Reading substitutions in a nanobody against a replication-relaxation family protein

The starting design is a 122-residue nanobody (VHH) set against a replication-relaxation family protein from Gammaproteobacteria, possibly a single domain of it. Every structure and binding outcome here comes from computational prediction, and none is measured.

Target sequence: MTLEQYNVSHAKRQARNAEKTRLTLRWLREELCSTAELVARRLGIAAVQPVYRFLDSLVAKGLLVRAKYPVDGRQVSVWGLTPHGVAFSLGSPQNSEKIVR

Starting design: QVQLQESGGGLVQAGGSLRLSCAASGNTSSIYYMGWYRQAPGKEREFVAGISPFGMTNYADSVKGRFTISRDNAKNTVYLQMNSLKPEDTAVYYCAVRRLGRYYSSGRVDYWGQGTQVTVSS

The two are predicted to dock like this:
Amino acid sequence: MTLEQYNVSHAKRQARNAEKTRLTLRWLREELCSTAELVARRLGIAAVQPVYRFLDSLVAKGLLVRAKYPVDGRQVSVWGLTPHGVAFSLGSPQNSEKIVR
Amino acid sequence: QVQLQESGGGLVQAGGSLRLSCAASGNTSSIYYMGWYRQAPGKEREFVAGISPFGMTNYADSVKGRFTISRDNAKNTVYLQMNSLKPEDTAVYYCAVRRLGRYYSSGRVDYWGQGTQVTVSS
């Protein structure tokens, strides 16, 4: 593998992860919170374990919070946006203020 | 089986304010979304505002900057502070609750309140 081939592969991986992040944050803005199983379905990912790790990586970045929540009589993990996650999902904290008329 | 008790509606002059409240009781486990919808005479019921257990909110464009939703999770109660009211805000306001299942989100409201009338005179 050449250095250029490695750099292209890395760039494609970063782009795919960024798109997955943007879709997930947008859906959580609309749904307000979700389980990993529901996010997996929205992303078209059959295995839930990668989605758990993905969502927890967004928690580590301060974009999401994770909590145990009673769902159908069981404690299940749910994820929702932090205020920082909301701002990130909108692209810029100043985008609307400069165009206010 | 969830019961929703709304309060705070009434008659107010344009530019005035009202605060709606809705308390949920009964089997409140799995309630994740609380919100408000409204229905004016001759119109379809429309979304106004929603809030998650984490405090994430969303609003209809027509009410952004004027209405504020908040929630007290310990009381299973949602509030709607309505400021700068306009005659077009006149409607019956419905409290709404959605449940979350592990594999299930209906995409719709699971329980409705009976509604409270808000009338804004010009």
């Amino acid at each position: 593998m050449t250095l250029e081939q490695y750099n292209v592969s890395h760039a494609k991986r970063q782009a795919r992860n960024a798109e997955k992040t943007r879709l997930t944050l947008r859906w959580l803005r609309e749904e307000l919170c979700s389980t990993a199983e529901l996010v997996a379905r929205r992303l078209g990912i059959a295995a839930v374990q990668p989605v758990y790790r993905f969502l927890d990586s967004l928690v580590a970045k301060g974009l999401l919070v994770r909590a145990k929540y009673p769902v159908d009589g069981r404690q299940v993990s749910v994820w929702g946006l932090t205020p920082h996650g909301v701002a990130f999902s909108l692209g810029s904290p100043q985008n609307s203020e400069k165009i206010v008329r | 089986q969830v019961q929703l008790q709304e309060s705070g509606g009434g008659l107010v002059q344009a530019g005035g304010s009202l605060r709606l409240s809705c308390a949920a009781s009964g089997n409140t486990s799995s309630i994740y979304y609380m919100g408000w919808y409204r229905q004016a005479p001759g119109k379809e019921r429309e979304f106004v505002a929603g809030i998650s257990p984490f405090g994430m909110t969303n609003y209809a464009d027509s009410v952004k900057g004027r209405f504020t939703i908040s929630r007290d999770n310990a009381k299973n109660t949602v509030y709607l502070q309505m400021n700068s009211l306009k005659p077009e805000d006149t409607a019956v306001y419905y409290c709404a609750v959605r449940r979350l299942g592990r594999y299930y989100s209906s995409g719709r409201v699971d329980y409705w309140g009976q509604g409270t009338q808000v009338t804004v005179s010009s």

Residues are numbered sequentially along each chain, without an antibody scheme. In CDR1, the binder's S30 and I31 hydrogen-bond to target D72 and Y69, while its Y32 and Y33 lie against target C33 and L32. CDR2 covers that same L32–C33 loop and the neighboring strands. In CDR3, the binder's R98 and R102 form salt bridges with target E31 and E37, and its Y103 reaches target R41. Each mutant is made from the running best and compared with it.

Problem: What happens when F54Y adds a hydroxyl to a ring in CDR2?

Solution: Predicted affinity is lower. The binder's F54 lies against target C33, V65, A67, V78, W79 and G80, a largely nonpolar patch. The mutant has no reliable pose, so its contacts are unknown, but the hydroxyl may lack room or a hydrogen-bond partner there.

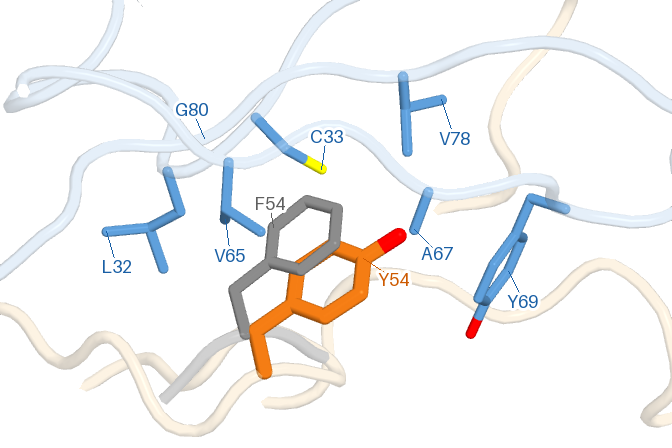
F54Y is shown near target C33, V65, A67 and V78, with the old side chain gray, the new one orange and target residues blue. Here and below, any dashes link polar atoms that lie close in one sampled model; a bond that most other predictions lack is treated as absent in the text.

Problem: How does L100Y, in CDR3, fare?

Solution: It scores below the running best. The binder's L100 rests on target T35, whereas the tyrosine mutant cannot be placed with confidence. A long, rigid ring may fit poorly where a compact leucine sits.

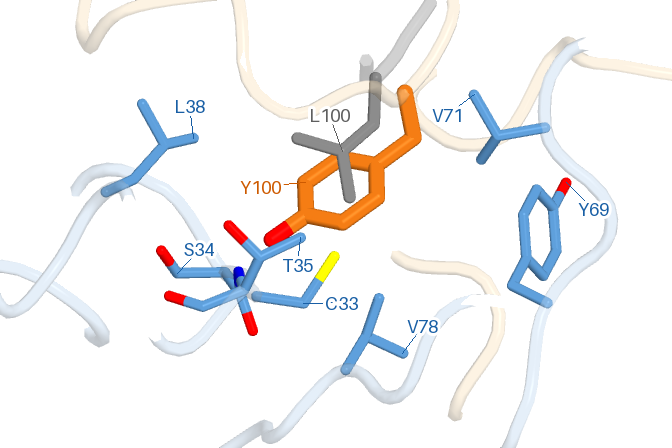
L100Y is shown with target T35, L38, Y69 and V71.

Problem: What does P53I/M56S do to CDR2?

Solution: The pair is expected to help. Binder P53 touches target Y69, and I53 reaches both Y69 and V78, plausibly a better nonpolar fit. Binder M56 lies on target L32 and L81, while S56 only grazes L32.

The pose shifts. Binder S52 gains target C33, F54 gains R66, and N58 hydrogen-bonds to the backbone of E30. Binder I31 loses its bond to target Y69, and binder L100 and R102 leave target T35. Neither substitution can take the credit alone, and both carry forward in the new running best.

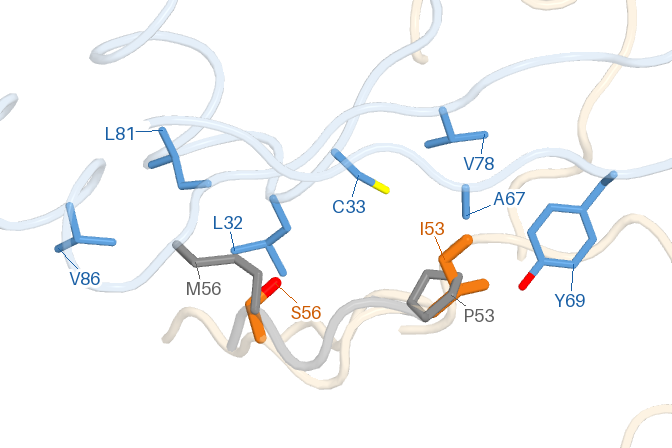
P53I/M56S is shown with target L32, Y69, V78 and L81.

Problem: What follows from Y32D in CDR1?

Solution: Predicted affinity is much lower. Binder D32 still touches target C33, as Y32 does, but binder S52 loses C33. New hydrogen bonds from binder R98 and G107 to target E31 do not compensate. A likely cost is replacing a broad ring with a charge that prefers water.

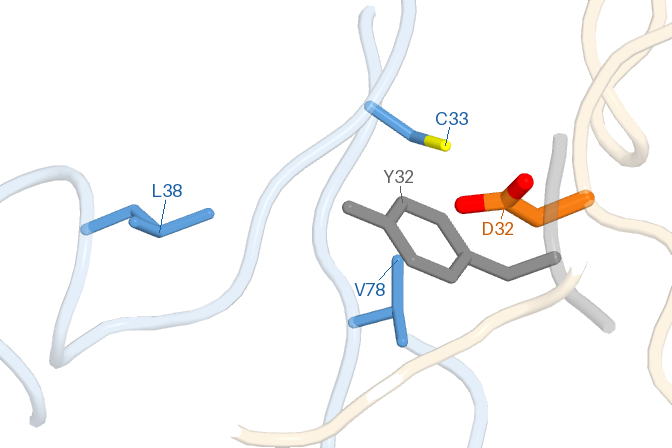
Y32D is shown with target C33, L38 and V78.

Problem: Does N58Y, in CDR2, help or hurt?

Solution: It is expected to hurt. Binder N58 hydrogen-bonds to the backbone of target E30 and touches L32. Y58 keeps L32 and adds target V100, but gives up the bond. The pose moves, bringing binder S30 into hydrogen bonds with target P70 and D72 while pulling binder L100 off target Y69 and V76. The small amide may help hold the nanobody in register.

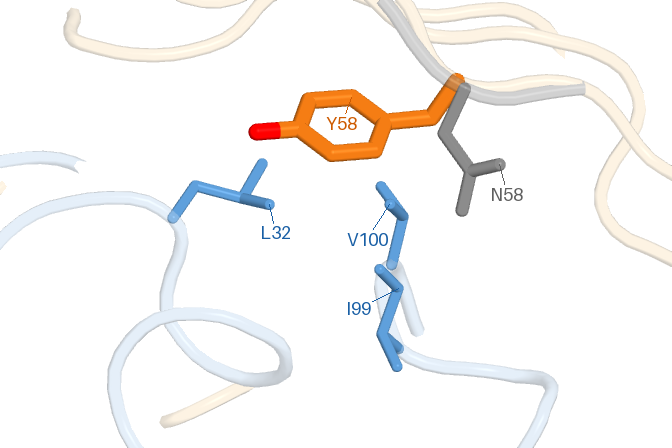
N58Y is shown near target L32, I99 and V100, with the old binder laid onto the new pose.

Problem: What comes of I53R/S56F in CDR2?

Solution: This mutant scores far below the running best. Binder I53 sits on target Y69 and V78, and binder S56 brushes target L32, but the mutant yields no dependable pose. Charge at a nonpolar site, added bulk at 56, or both could be responsible.

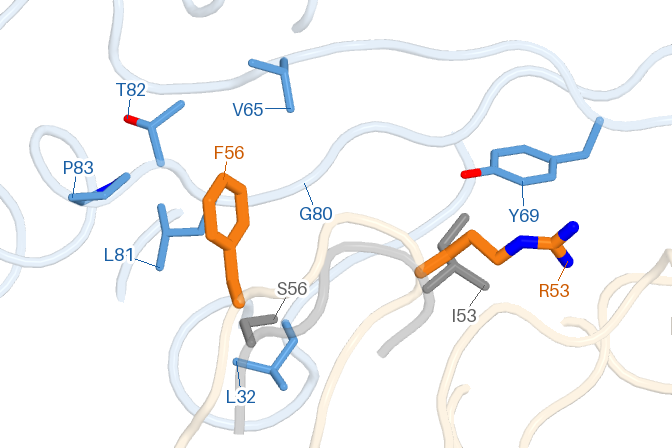
I53R/S56F is shown with target L32, Y69, L81 and P83.

Problem: What if R98S/R102G removes both of these CDR3 arginines?

Solution: Predicted affinity falls sharply. Binder R98 makes a salt bridge with target E31, and binder R102 now lies along target R74. The mutant's placement is too uncertain to read. Losing the charge pair is a plausible cost, as is loosening the loop with glycine, but the two cannot be separated.

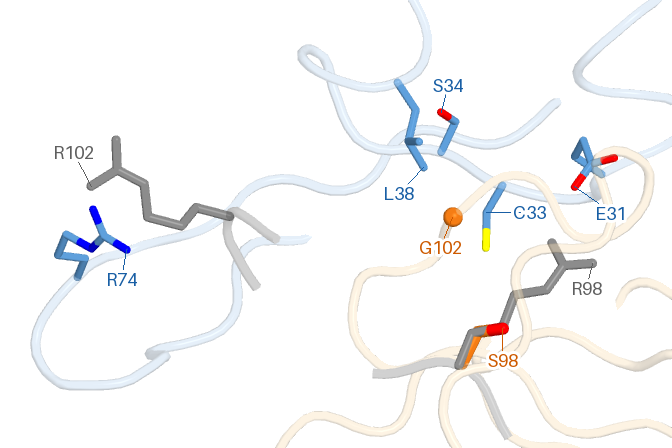
R98S/R102G is shown near target E31, C33 and R74, with the variant laid onto the earlier design's pose.

Problem: How does CDR2 take F54D?

Solution: The substitution is expected to hurt greatly. Binder F54 fills the patch around target C33, V65, A67 and V78, and with D54 no convincing pose emerges. Aspartate would cover less surface and bury a charge. Together with F54Y, this suggests that the site prefers a wholly nonpolar ring.

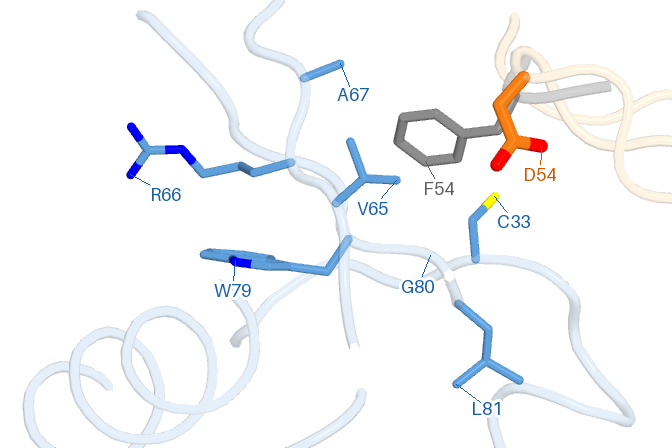
F54D is shown near target C33, V65, A67 and W79, with the variant laid onto the earlier design's pose.

Problem: What does S29T, an added methyl group in CDR1, do?

Solution: Predicted affinity is higher. Binder S29 skims target Y69, and T29 has no lasting target contact. The gains appear in CDR3, where binder Y104 packs against and hydrogen-bonds to target R41, and the backbone of binder S105 also bonds to R41. Local contacts do not explain this distant effect. S29T joins I53 and S56 in the running best.

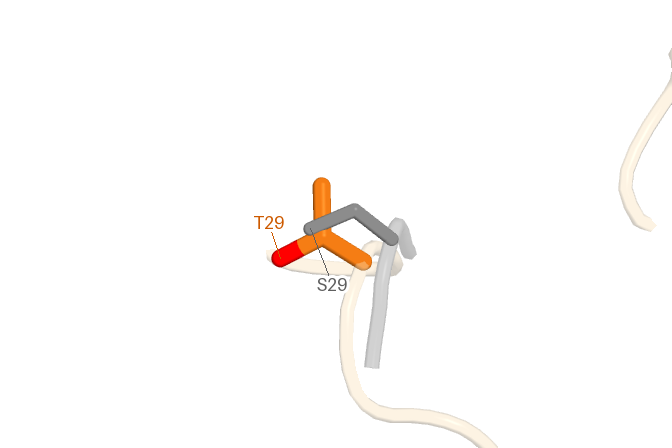
S29T is shown with no target residue close enough to be drawn.

Problem: What is the effect of I53R/S105P, spanning CDR2 and CDR3?

Solution: It scores well below the running best. Binder R53 touches and hydrogen-bonds to target Y69 but lacks the V78 contact of I53. Binder S105 touches target L38 and bonds through its backbone to E37 and R41. P105, which has no backbone NH, only packs against target T35 and L38. Binder R102 and Y103 also leave target R74. Either substitution could drive the decline.

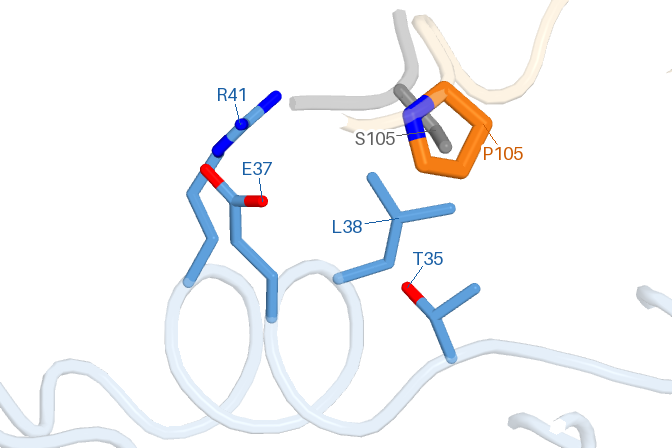
S105P is shown with target T35, E37, L38 and R41.

Problem: Where does I53V/T57P, in CDR2, leave the design?

Solution: Its predicted affinity is far lower. The binder's shorter V53 hardly reaches target Y69 and V78, on which I53 packs. Binder P57, like T57, only grazes target L32, and binder S105 loses its bonds to target E37 and R41. Looser packing or a backbone constrained by proline may be the cause.

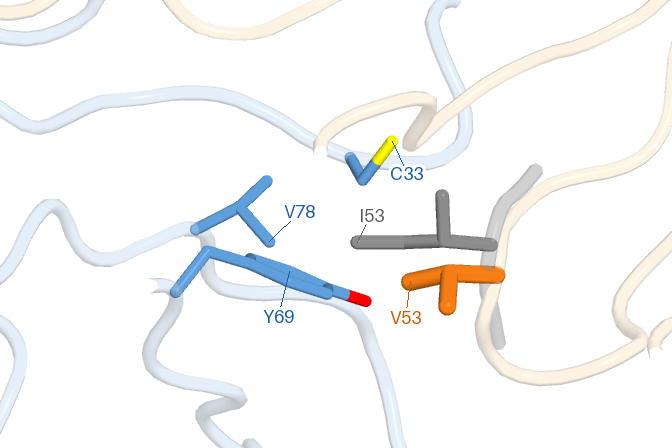
I53V is shown with target C33, Y69 and V78.

Problem: What happens with T29S/S56L, in CDR1 and CDR2?

Solution: The pair is expected to hurt badly. Binder S29 again skims target Y69, where T29 has no stable contact. Binder L56 lies against target L32, L81 and V86, well beyond the reach of S56, and binder R108 gains a salt bridge with target E31. Yet binder I53 loses target V78, and binder R102 loses its hydrogen bond to D72 and its packing on R74. Since this also undoes a favorable substitution, leucine cannot be blamed alone.

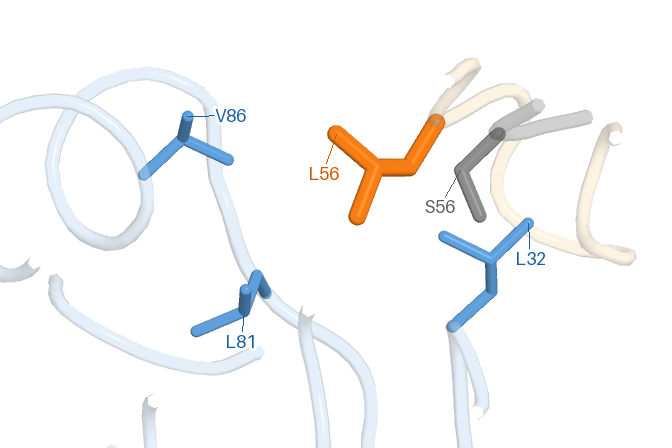
S56L is shown with target L32, L81 and V86.

Problem: How does I53F compare in CDR2?

Solution: It scores far below the running best. Binder F53 keeps the contact that I53 makes with target Y69 but loses V78. The pose shifts, and binder L100 comes off target V71 and V76, despite new bonds elsewhere. Both side chains are nonpolar, so shape probably matters: a flat ring seems unable to stand in for branched isoleucine.

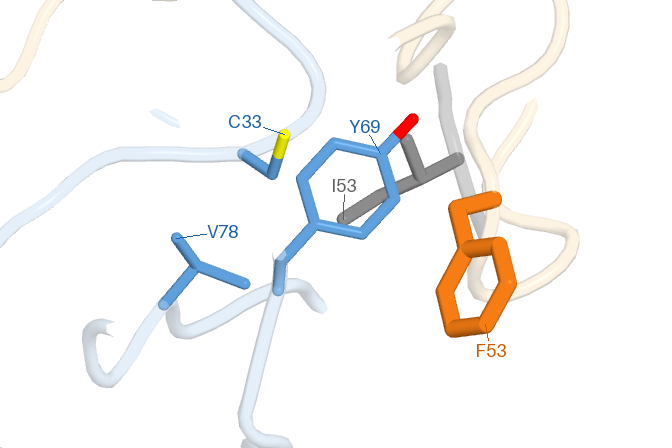
I53F is shown with target C33, Y69 and V78.

Problem: What does R102F do in CDR3?

Solution: Predicted affinity drops steeply. Binder R102 lies along target D72 and R74, bonding to the backbone of D72 and, through its own backbone, to R74. F102 touches target V71 and R74 without either bond. Binder I53 also loses target V78, and binder L100 loses V71. This polar edge appears to need hydrogen bonding that a phenyl ring cannot supply.

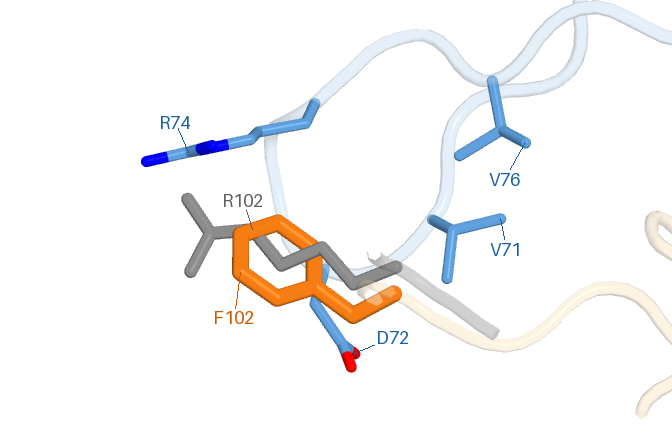
R102F is shown with target V71, D72, R74 and V76.

Problem: What results from G101R in CDR3?

Solution: It is expected to hurt considerably. Binder G101 passes lightly by target V71 and V76, and R101 makes only glancing contact with target T35, L38, V71 and D72. The pose shifts, restoring some starting contacts with target Y69 and T35 but taking binder I53 off V78 and binder L100 off V76. Glycine's small size or backbone freedom may let the loop settle.

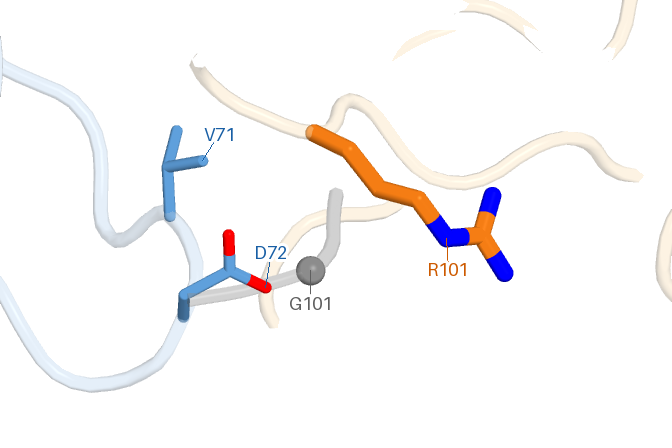
G101R is shown near target V71 and D72, with the old binder laid onto the new pose.

Problem: How does Y104D, in CDR3, turn out?

Solution: Predicted affinity is much lower. Binder Y104 packs against and hydrogen-bonds to target R41. D104 might seem a natural partner for arginine, yet it holds no steady target contact, and binder R102 loses its grip on target D72 and R74. Tyrosine's reach and flat face seem to matter more than opposite charge.

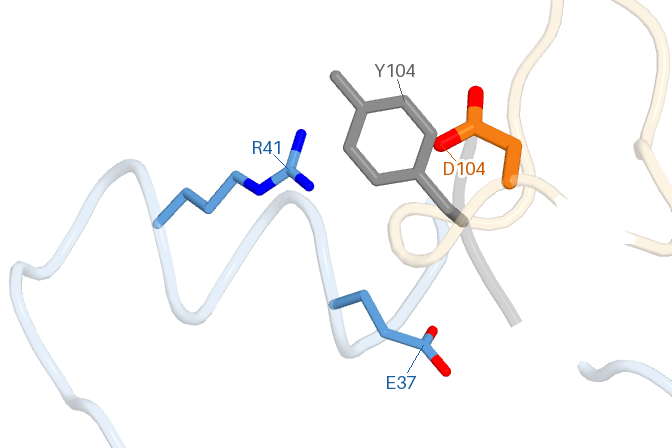
Y104D is shown with target E37 and R41.

The best design overall carries S29T/P53I/M56S. It scores far above the starting design, although its predicted interface is only moderately confident.

Final design: QVQLQESGGGLVQAGGSLRLSCAASGNTTSIYYMGWYRQAPGKEREFVAGISIFGSTNYADSVKGRFTISRDNAKNTVYLQMNSLKPEDTAVYYCAVRRLGRYYSSGRVDYWGQGTQVTVSS

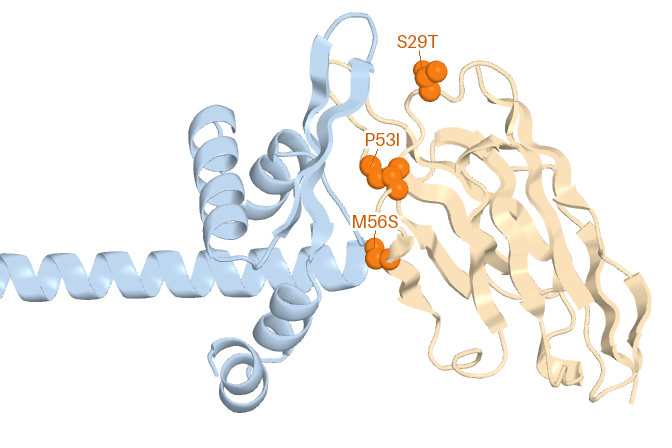
The whole final complex is shown with the target pale blue, the binder pale orange and the side chains that differ from the start as orange spheres.

Against this target, the predictions favor a closely fitted nonpolar center. Binder F54 supplies a plain aromatic ring for the patch around target C33, V65, A67 and V78. Branched I53 spans target Y69 and V78, aliphatic L100 covers target V71, V76 and V78, and aromatic Y32 lies on target C33.

Around that center, they favor specific polar partners: binder N58 for the backbone of target E30, binder R102 for target D72 and R74, and binder Y104 for target R41. They also favor threonine at binder position 29 and glycine at 101. The binder's R98 salt bridge to target E31, small S56 and the backbone bonds of S105 belong to the favored arrangement, though their evidence comes only from paired substitutions.

The predictions argue against polar groups at binder position 54, aspartate at 32 or 104, and rings at 53, 58, 100 or 102. They also caution against trusting a new contact on its own, since several mutants gain contacts, lose the packing on the target's strands, and score lower.